Fitting a nanobody to a helical patch on a plant glutaredoxin

The site on the glutaredoxin-C9-like protein of Impatiens glandulifera poses a problem of mixed chemistry. Its helices present methionine, valine, leucine and isoleucine beside cysteine, histidine and aspartate. A binder has to shield the nonpolar groups from water without leaving their polar neighbours buried and unpaired, and it has to do so against helices that yield little to a poor fit.

Target sequence: MSKLTIPIPIPKDDYHVMKNMISQNAVTIVGMRDCCMVHVVEHLIHGFGARLTTYNIDEEDKMNALDQLGRIINGVGEDKVSYKQLPLVFIGGRLFGGVDRVISSHVRAELIPALKEVGAMWV

Starting nanobody (VHH) sequence: EVQLVESGGGVVQPGGSLRLSCAASGFDIYDYLMSWVRQAPGKGPEWVSWILSFLGLIFYADSVKGRFTISRDNSKNTLYLQMNSLRPEDTALYYCATDDVRTGRRISSSQGTLVTVSS

The two are predicted to dock like this:
Amino acid sequence: MSKLTIPIPIPKDDYHVMKNMISQNAVTIVGMRDCCMVHVVEHLIHGFGARLTTYNIDEEDKMNALDQLGRIINGVGEDKVSYKQLPLVFIGGRLFGGVDRVISSHVRAELIPALKEVGAMWV
Amino acid sequence: EVQLVESGGGVVQPGGSLRLSCAASGFDIYDYLMSWVRQAPGKGPEWVSWILSFLGLIFYADSVKGRFTISRDNSKNTLYLQMNSLRPEDTALYYCATDDVRTGRRISSSQGTLVTVSS
């Protein structure tokens, strides 16, 4: 067995990273790395001239990251976030919703006003 | 039954052109994210282009911008990829895919067609 140079990885502390990212940015997307719908949401929001930041969850960290994301949204000891709910979008530090909420808000002309309210857009 | 059937691949010289087709059945491509994905030997899959028709959104990878054009024909429920000014690095297996925009789940993908760009 190899020495300490190849131990089982210590789980990342995604909670503080995600929490700080969500609170410090006007728009944050949390989703799985290489997810097509993360890519679509990024393209849509960037297309409006809005600033955003994306937290990408790697497959090997999925369960830990989802548990920590659930703590941010629901508080300690609350329901877990399912990977089927991702990507999730935060606007102004608050959970806005998933892809269906982003798309429906865009279709109803409600997304741009929400982005402007938190200063995500400069036009 | 949801099906995607692609065609139009082949061997071309550098600078040549090909048009790929992806015929869809079992659903209306207007309502779904339709994409072209390629996988070159020894590399992972790469989105070449996608279109989300009901939102009027189109994406191209930087490596293909200005050379490739994604389009669709509603009457034939068919997705196209016009590839111009082809380069050897465009050599890959190309396939089309459909994802559900509400869930992000892959619904279907075609088997793929080989595009080879070589002298």
């Amino acid at each position: 067995m190899s020495k300490l140079t190849i131990p089982i990885p210590i789980p990342k502390d995604d909670y503080h990273v995600m929490k700080n990212m969500i609170s410090q940015n006007a728009v944050t997307i949390v989703g799985m790395r290489d997810c097509c719908m993360v890519h679509v949401v990024e393209h849509l929001i960037h297309g409006f001239g809005a600033r955003l930041t994306t937290y990408n969850i790697d497959e090997e960290d999925k369960m830990n990251a989802l548990d920590q994301l659930g703590r941010i949204i629901n508080g300690v000891g609350e329901d877990k976030v399912s990977y089927k709910q991702l990507p999730l979008v935060f606007i102004g530090g608050r959970l806005f919703g998933g892809v269906d909420r982003v798309i429906s808000s865009h279709v109803r002309a409600e997304l741009i006003p929400a982005l402007k309210e938190v200063g995500a857009m400069w036009v | 039954e949801v099906q995607l059937v692609e065609s139009g691949g082949g061997v071309v010289q550098p600078g040549g052109s090909l048009r790929l087709s992806c015929a869809a059945s079992g659903f209306d491509i207007y309502d779904y994210l339709m994409s072209w994905v390629r996988q070159a030997p020894g590399k992972g899959p790469e989105w070449v282009s996608w279109i989300l028709s009901f939102l009027g959104l189109i994406f191209y990878a930087d490596s293909v911008k200005g050379r490739f054009t994604i389009s669709r024909d509603n009457s034939k429920n068919t997705l196209y990829l016009q590839m111009n000014s082809l380069r050897p690095e465009d050599t890959a297996l190309y396939y089309c895919a459909t994802d559900d925009v509400r869930t992000g789940r892959r619904i279907s993908s075609s088997q793929g067609t080989l595009v080879t760009v070589s002298s």

Every structure described here, and every gain, loss or lack of change, was computed rather than measured. Residues are numbered sequentially along each chain, not by an antibody scheme. Each round was compared with the reference, meaning the best design up to that point.

In the starting model, binder Trp50 lay against target His39, Val40 and His43 and formed a hydrogen bond with His39. Around it, binder Leu33, Trp47 and Phe59 covered the stretch from target Cys35 to Val40. The second antigen-binding loop, CDR2, reached target Leu44 and Ile103, while CDR3 met target Cys36, Met37 and Asp100.

Round 1. L33W, in CDR1, gave a large predicted loss. The leucine had rested on target Cys36 and Val40, whereas the tryptophan variant could not be placed on the target with confidence. An indole is much broader than a leucine side chain and probably needed more room than the helix allowed.

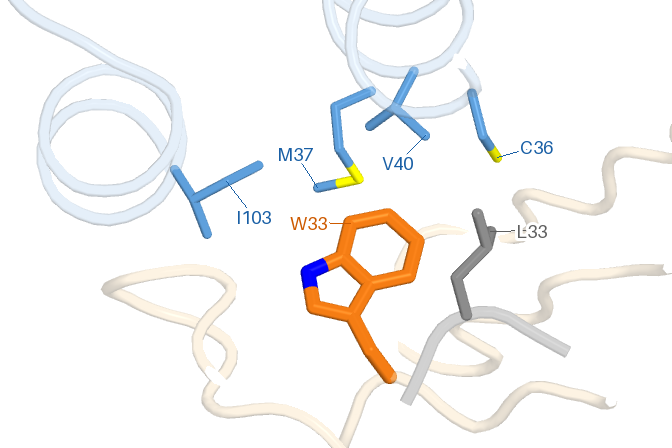
L33W near target Cys36, Met37, Val40 and Ile103, with the old side chain in gray, the new one in orange and target residues in blue. Here and below, any dashes link polar atoms that lie close in one sampled model; some don't hold up in repeat predictions, and the text doesn't count them.

Round 2. G104L, in CDR3, was expected to hurt. The glycine had only grazed target Cys36 and Met37, and with leucine no reliable arrangement of the complex emerged. The added bulk may have crowded the surface or changed the shape of the loop.

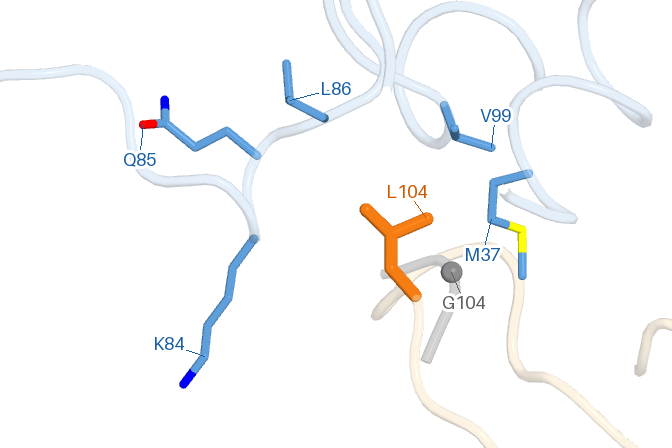
G104L with target Met37, Lys84, Gln85, Leu86 and Val99.

Round 3. L33Y was predicted to destabilize the complex severely. Leucine's fit against target Cys36 and Val40 again gave way to an uncertain placement. Two aromatic replacements had now behaved alike, suggesting that this position suited a compact aliphatic group better than a rigid ring.

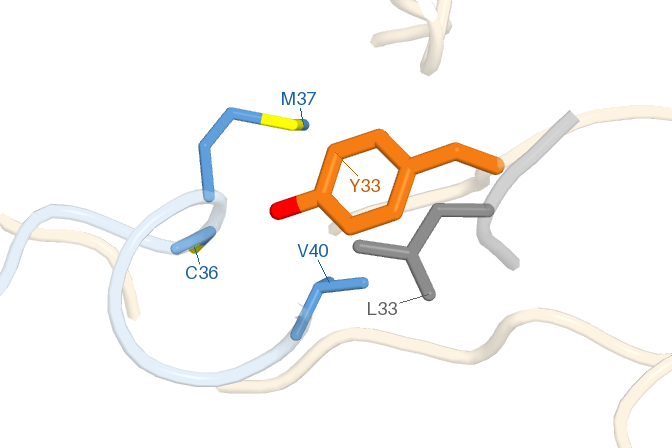
L33Y beside target Cys36, Met37 and Val40.

Round 4. With L57N/G104T, the modelled interface deteriorated sharply. Binder Leu57, in CDR2, had made a nonpolar contact with target Leu44, and the variant had no dependable binding geometry. An amide is a poor partner for leucine, and threonine restricts a backbone far more than glycine does, so either mutation could have been responsible.

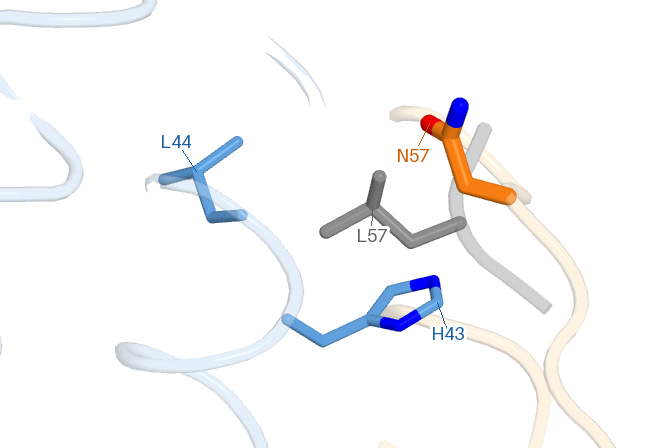
L57N near target His43 and Leu44, with the variant superimposed on the earlier design's pose.

Round 5. S53G/L57A/R102Y produced a large predicted loss. Binder Ser53 had made no lasting contact, but Leu57 had leaned on target Leu44 and Arg102 on target Asp100. Shortening the leucine and removing a positive charge beside an aspartate were both plausible costs, although the variant's position was too uncertain to examine either. The starting design remained the reference.

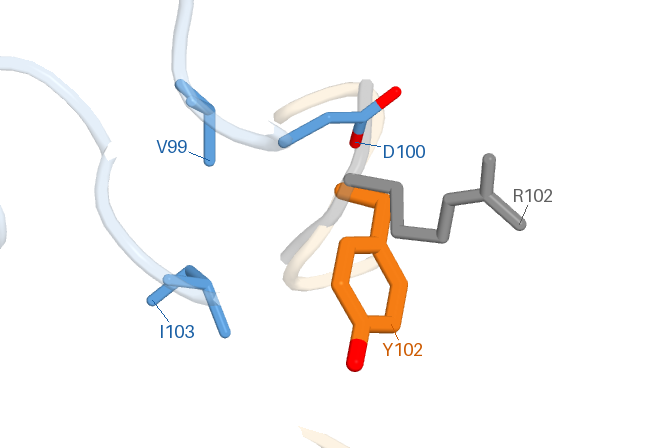
R102Y with target Val99, Asp100 and Ile103.

Round 6. G56D/I58Y/R105E brought a predicted gain and became the reference. Binder positions 56 in CDR2 and 105 in CDR3 had no persistent target contact before or after. Position 58 kept its hydrogen bond to target His43, which used the binder's backbone and so did not require a particular side chain. Elsewhere, packing on target Met37 passed from binder Val101 to Leu33. These small changes did not explain the gain. The binder's more negative charge may have mattered, but no single mutation could be credited.

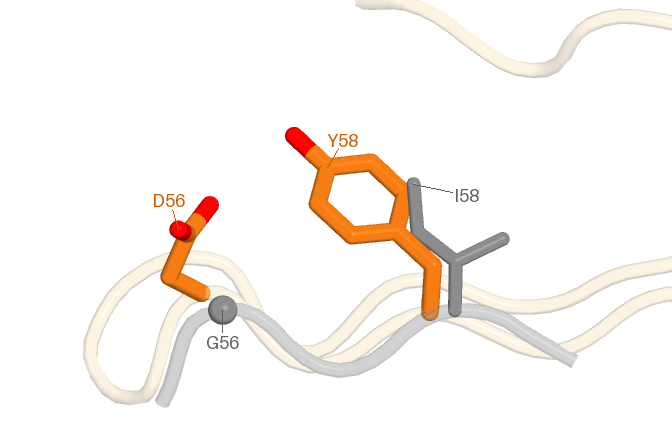
I58Y and G56D, with no target residue near enough to be drawn.

Round 7. F59P/G104N was expected to hurt badly. Binder Phe59, on the strand leaving CDR2, had lain against target His39, and Gly104 had brushed target Met37. The variant yielded no trustworthy placement. Proline removes both the aromatic ring and a backbone NH, which could have distorted the strand, though asparagine may have contributed too.

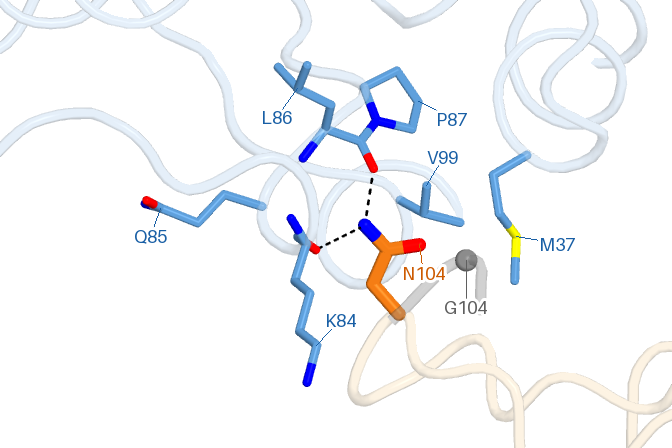
G104N among target Met37, Lys84, Gln85, Leu86, Pro87 and Val99.

Round 8. V101Y, in CDR3, resulted in a predicted loss. Valine had skimmed target Met37, Val99 and Ile103, while tyrosine settled more fully on Met37 and Ile103. The contacts therefore did not account for the outcome. Added packing can carry costs, such as loop strain or a hydroxyl cut off from water.

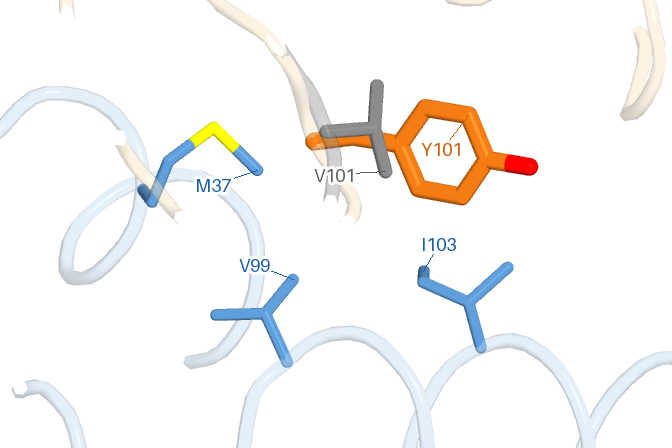
V101Y beside target Met37, Val99 and Ile103.

Round 9. W50S, at the start of CDR2, improved the modelled interface greatly and was carried forward. Tryptophan's hydrogen bond to target His39 and its packing on His39, Val40 and His43 disappeared, leaving a serine in only glancing contact with target Cys36 and Val40. The whole binder shifted. Its framework residues Ser35, Pro45 and Trp47 gained contacts with target Cys36, Asp34 and His43, respectively. In exchange, CDR2 gave up the contacts of Leu55 with target Ile103 and Leu57 with target Leu44, along with the backbone hydrogen bond at position 58. The likely reading was that the indole, despite its many contacts, had held the binder away from a better overall fit.

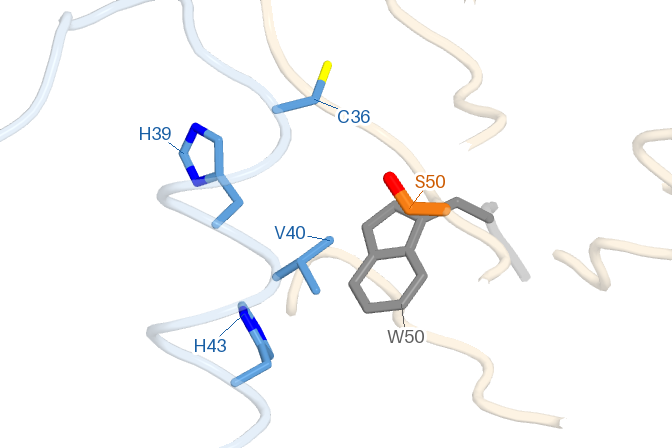
W50S with target Cys36, His39, Val40 and His43.

Round 10. R106S, in CDR3, left predicted binding essentially unchanged and was not retained. Arginine had been in marginal contact with target Cys36, and serine had no regular partner, although binder Val101 picked up target Ile103. The long, charged side chain apparently contributed little.

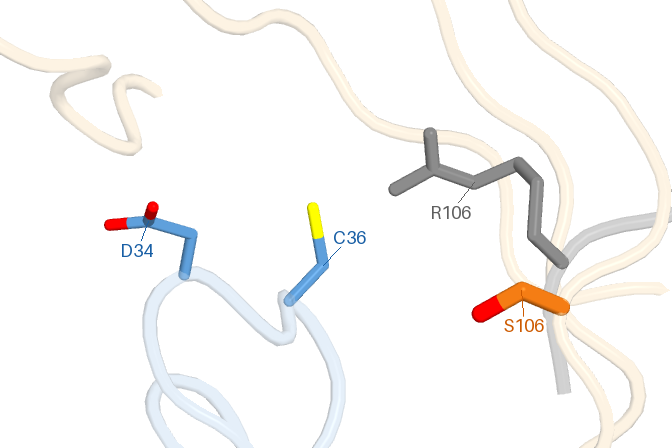
R106S near target Asp34 and Cys36.

Round 11. L33Y/V101W/T103M was predicted to destabilize the complex strongly. At binder position 33, tyrosine kept target Met37 but traded Cys36 and Val40 for Val99. Position 101 moved from target Met37 to Val99 and Asp100, and the new Met103 reached target Lys84. CDR3 even gained hydrogen bonds to the backbone of target Cys36 and Leu86, and a salt bridge from its Glu105 to target Lys62, while binder Pro45 left target Asp34. The new polar bonds evidently did not compensate. Round 3 made tyrosine at 33 a suspect, but its share here was not isolated.

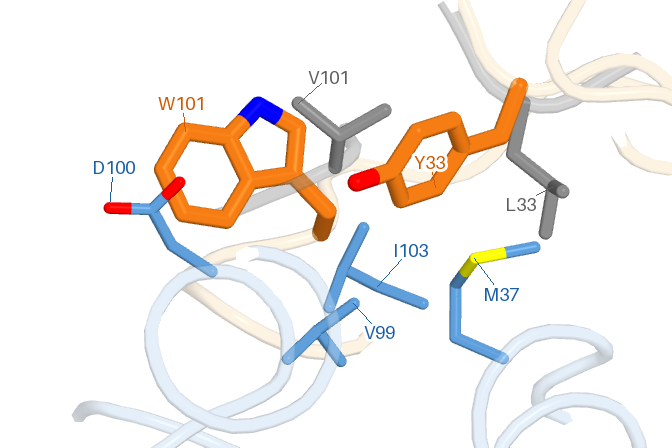
V101W and L33Y with target Met37, Val99, Asp100 and Ile103, the previous binder being overlaid on the variant's pose.

Round 12. L57N alone had no appreciable predicted effect, and the reference stood. Since the shift in round 9, the leucine had only skirted target Leu44 and His106, and asparagine kept a light touch on His106. A polar group seemed tolerable at this edge. That did not settle round 4, which began from a pose in which the leucine was more engaged.

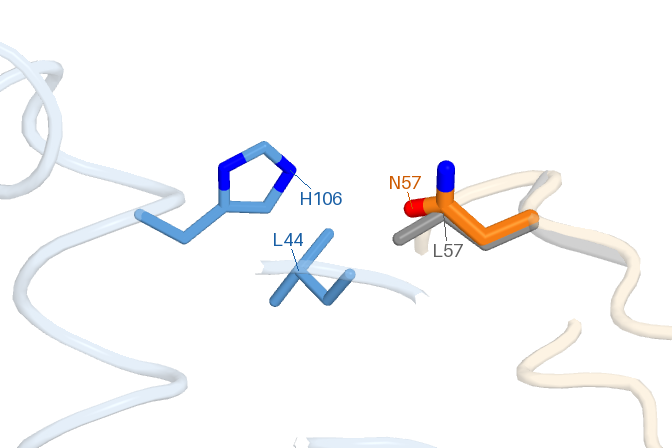
L57N beside target Leu44 and His106.

Round 13. Y58I/G104S was expected to help, and the pair entered the reference. Binder position 58 returned to isoleucine, with no sustained target contact in either form. Where glycine had lightly touched target Cys35, Met37 and Val99, serine nestled against Met37 and Gln85. A small polar side chain plausibly suited this boundary between a thioether and an amide. The contacts pointed to serine, though it was never tested alone.

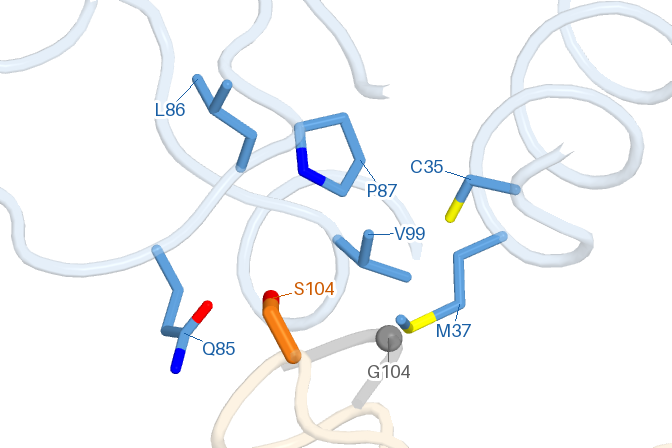
G104S among target Cys35, Met37, Gln85, Leu86, Pro87 and Val99.

Round 14. L57A/R102Y/S104P caused a steep predicted loss. Proline made neither of serine's contacts with target Met37 and Gln85, and the binder took up a different pose, with its Tyr102 on target Tyr15 and its Ala57 just reaching target Leu66. Proline may have reshaped CDR3, but the other two mutations had also been part of the loss in round 5.

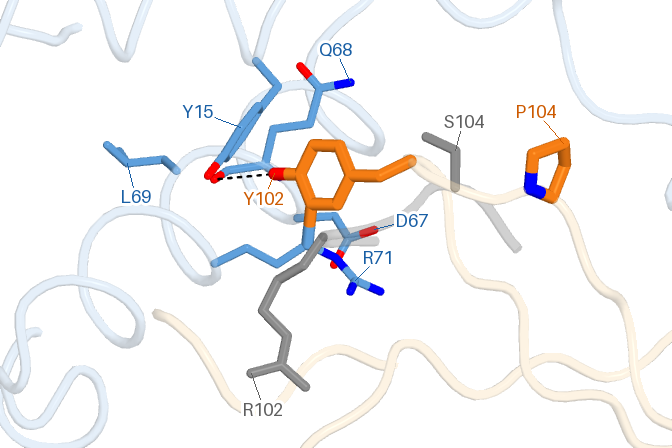
S104P and R102Y with target Tyr15, Asp67, Gln68, Leu69 and Arg71, the previous binder being overlaid on the variant's pose.

Round 15. With F59V, the modelled interface deteriorated. In the reference, the phenyl ring spanned target Val40, His43 and Leu44, on successive turns of one helix. Valine kept the first two but lost Leu44, and a new contact between binder Leu55 and target Ile103 did not make up the difference. Reach seemed to matter here as well as hydrophobicity.

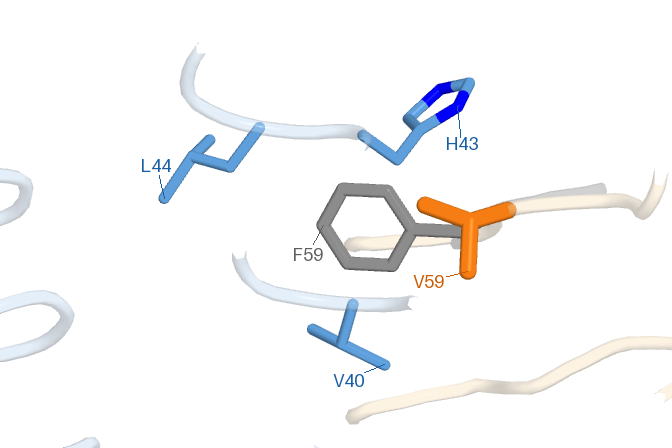
F59V against target Val40, His43 and Leu44.

Round 16. F59T/R102Y was predicted to destabilize the complex. Threonine touched target His43 and hydrogen-bonded to it, but abandoned Val40 and Leu44. Tyrosine lay on target Asp100 and Ile103, where arginine had scarcely met Asp100. Nearby contacts were reshuffled: among other changes, binder Leu55 moved from target Val107 to Ile103 and His106, and binder Leu52 lost target Ile103. Given round 15, the missing phenyl ring was a reasonable explanation, though tyrosine could have shared the cost.

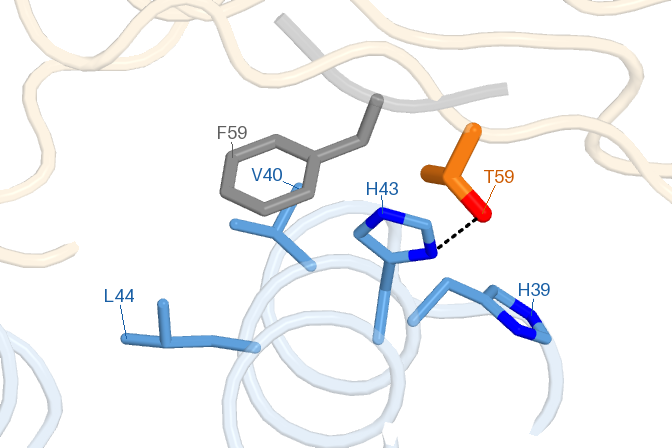
F59T with target His39, Val40, His43 and Leu44.

Round 17. L33I was predicted to be roughly neutral, and leucine stayed. Close packing on target Met37 and Val40 loosened to faint contacts with these and Val99, while binder Val101 gained packing on target Asp100. Unlike the aromatic rings, an aliphatic group of the same size appeared to be acceptable.

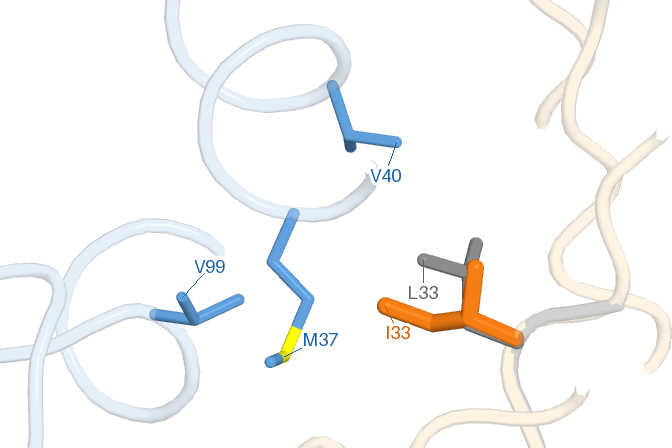
L33I near target Met37, Val40 and Val99.

The best design overall was the reference established in round 13. It differed from the start by W50S/G56D/G104S/R105E and showed a large predicted gain, with a confidently modelled interface.

Final sequence: EVQLVESGGGVVQPGGSLRLSCAASGFDIYDYLMSWVRQAPGKGPEWVSSILSFLDLIFYADSVKGRFTISRDNSKNTLYLQMNSLRPEDTALYYCATDDVRTSERISSSQGTLVTVSS

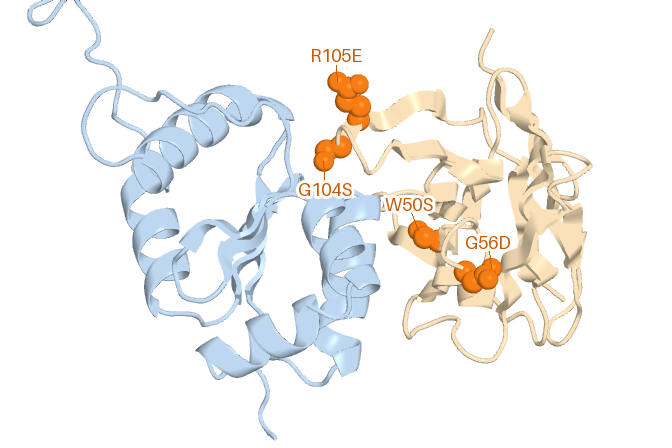
The whole final complex, with the target in pale blue, the binder in pale orange and the side chains that differ from the start as orange spheres.

The predictions favored a binder that sat closely along the target helix from Cys36 to Leu44. That meant a medium aliphatic residue at binder position 33 against target Met37 and Val40, a phenyl ring at 59 across target Val40, His43 and Leu44, and a small serine at 50. This arrangement let binder Trp47 cover target Cys36, His39 and His43, with framework Ser35 and Pro45 alongside. On the other helix, binder Leu52 and Leu55 met target Ile103 and Val107, while binder Val101 lay on target Val99 and shared a backbone hydrogen bond with target Asp100. Of these supporting positions, only 101 was varied. At binder position 104, serine appeared to suit the space beside target Met37 and Gln85.

The predictions disfavored aromatic residues at binder positions 33 and 101, tryptophan at 50, leucine at 104 and shorter side chains at 59. Combinations that introduced proline at 59 or 104, or tyrosine at 102, also fared poorly. On this surface, side chains of the appropriate size seemed to count for more than extra contacts or individual hydrogen bonds.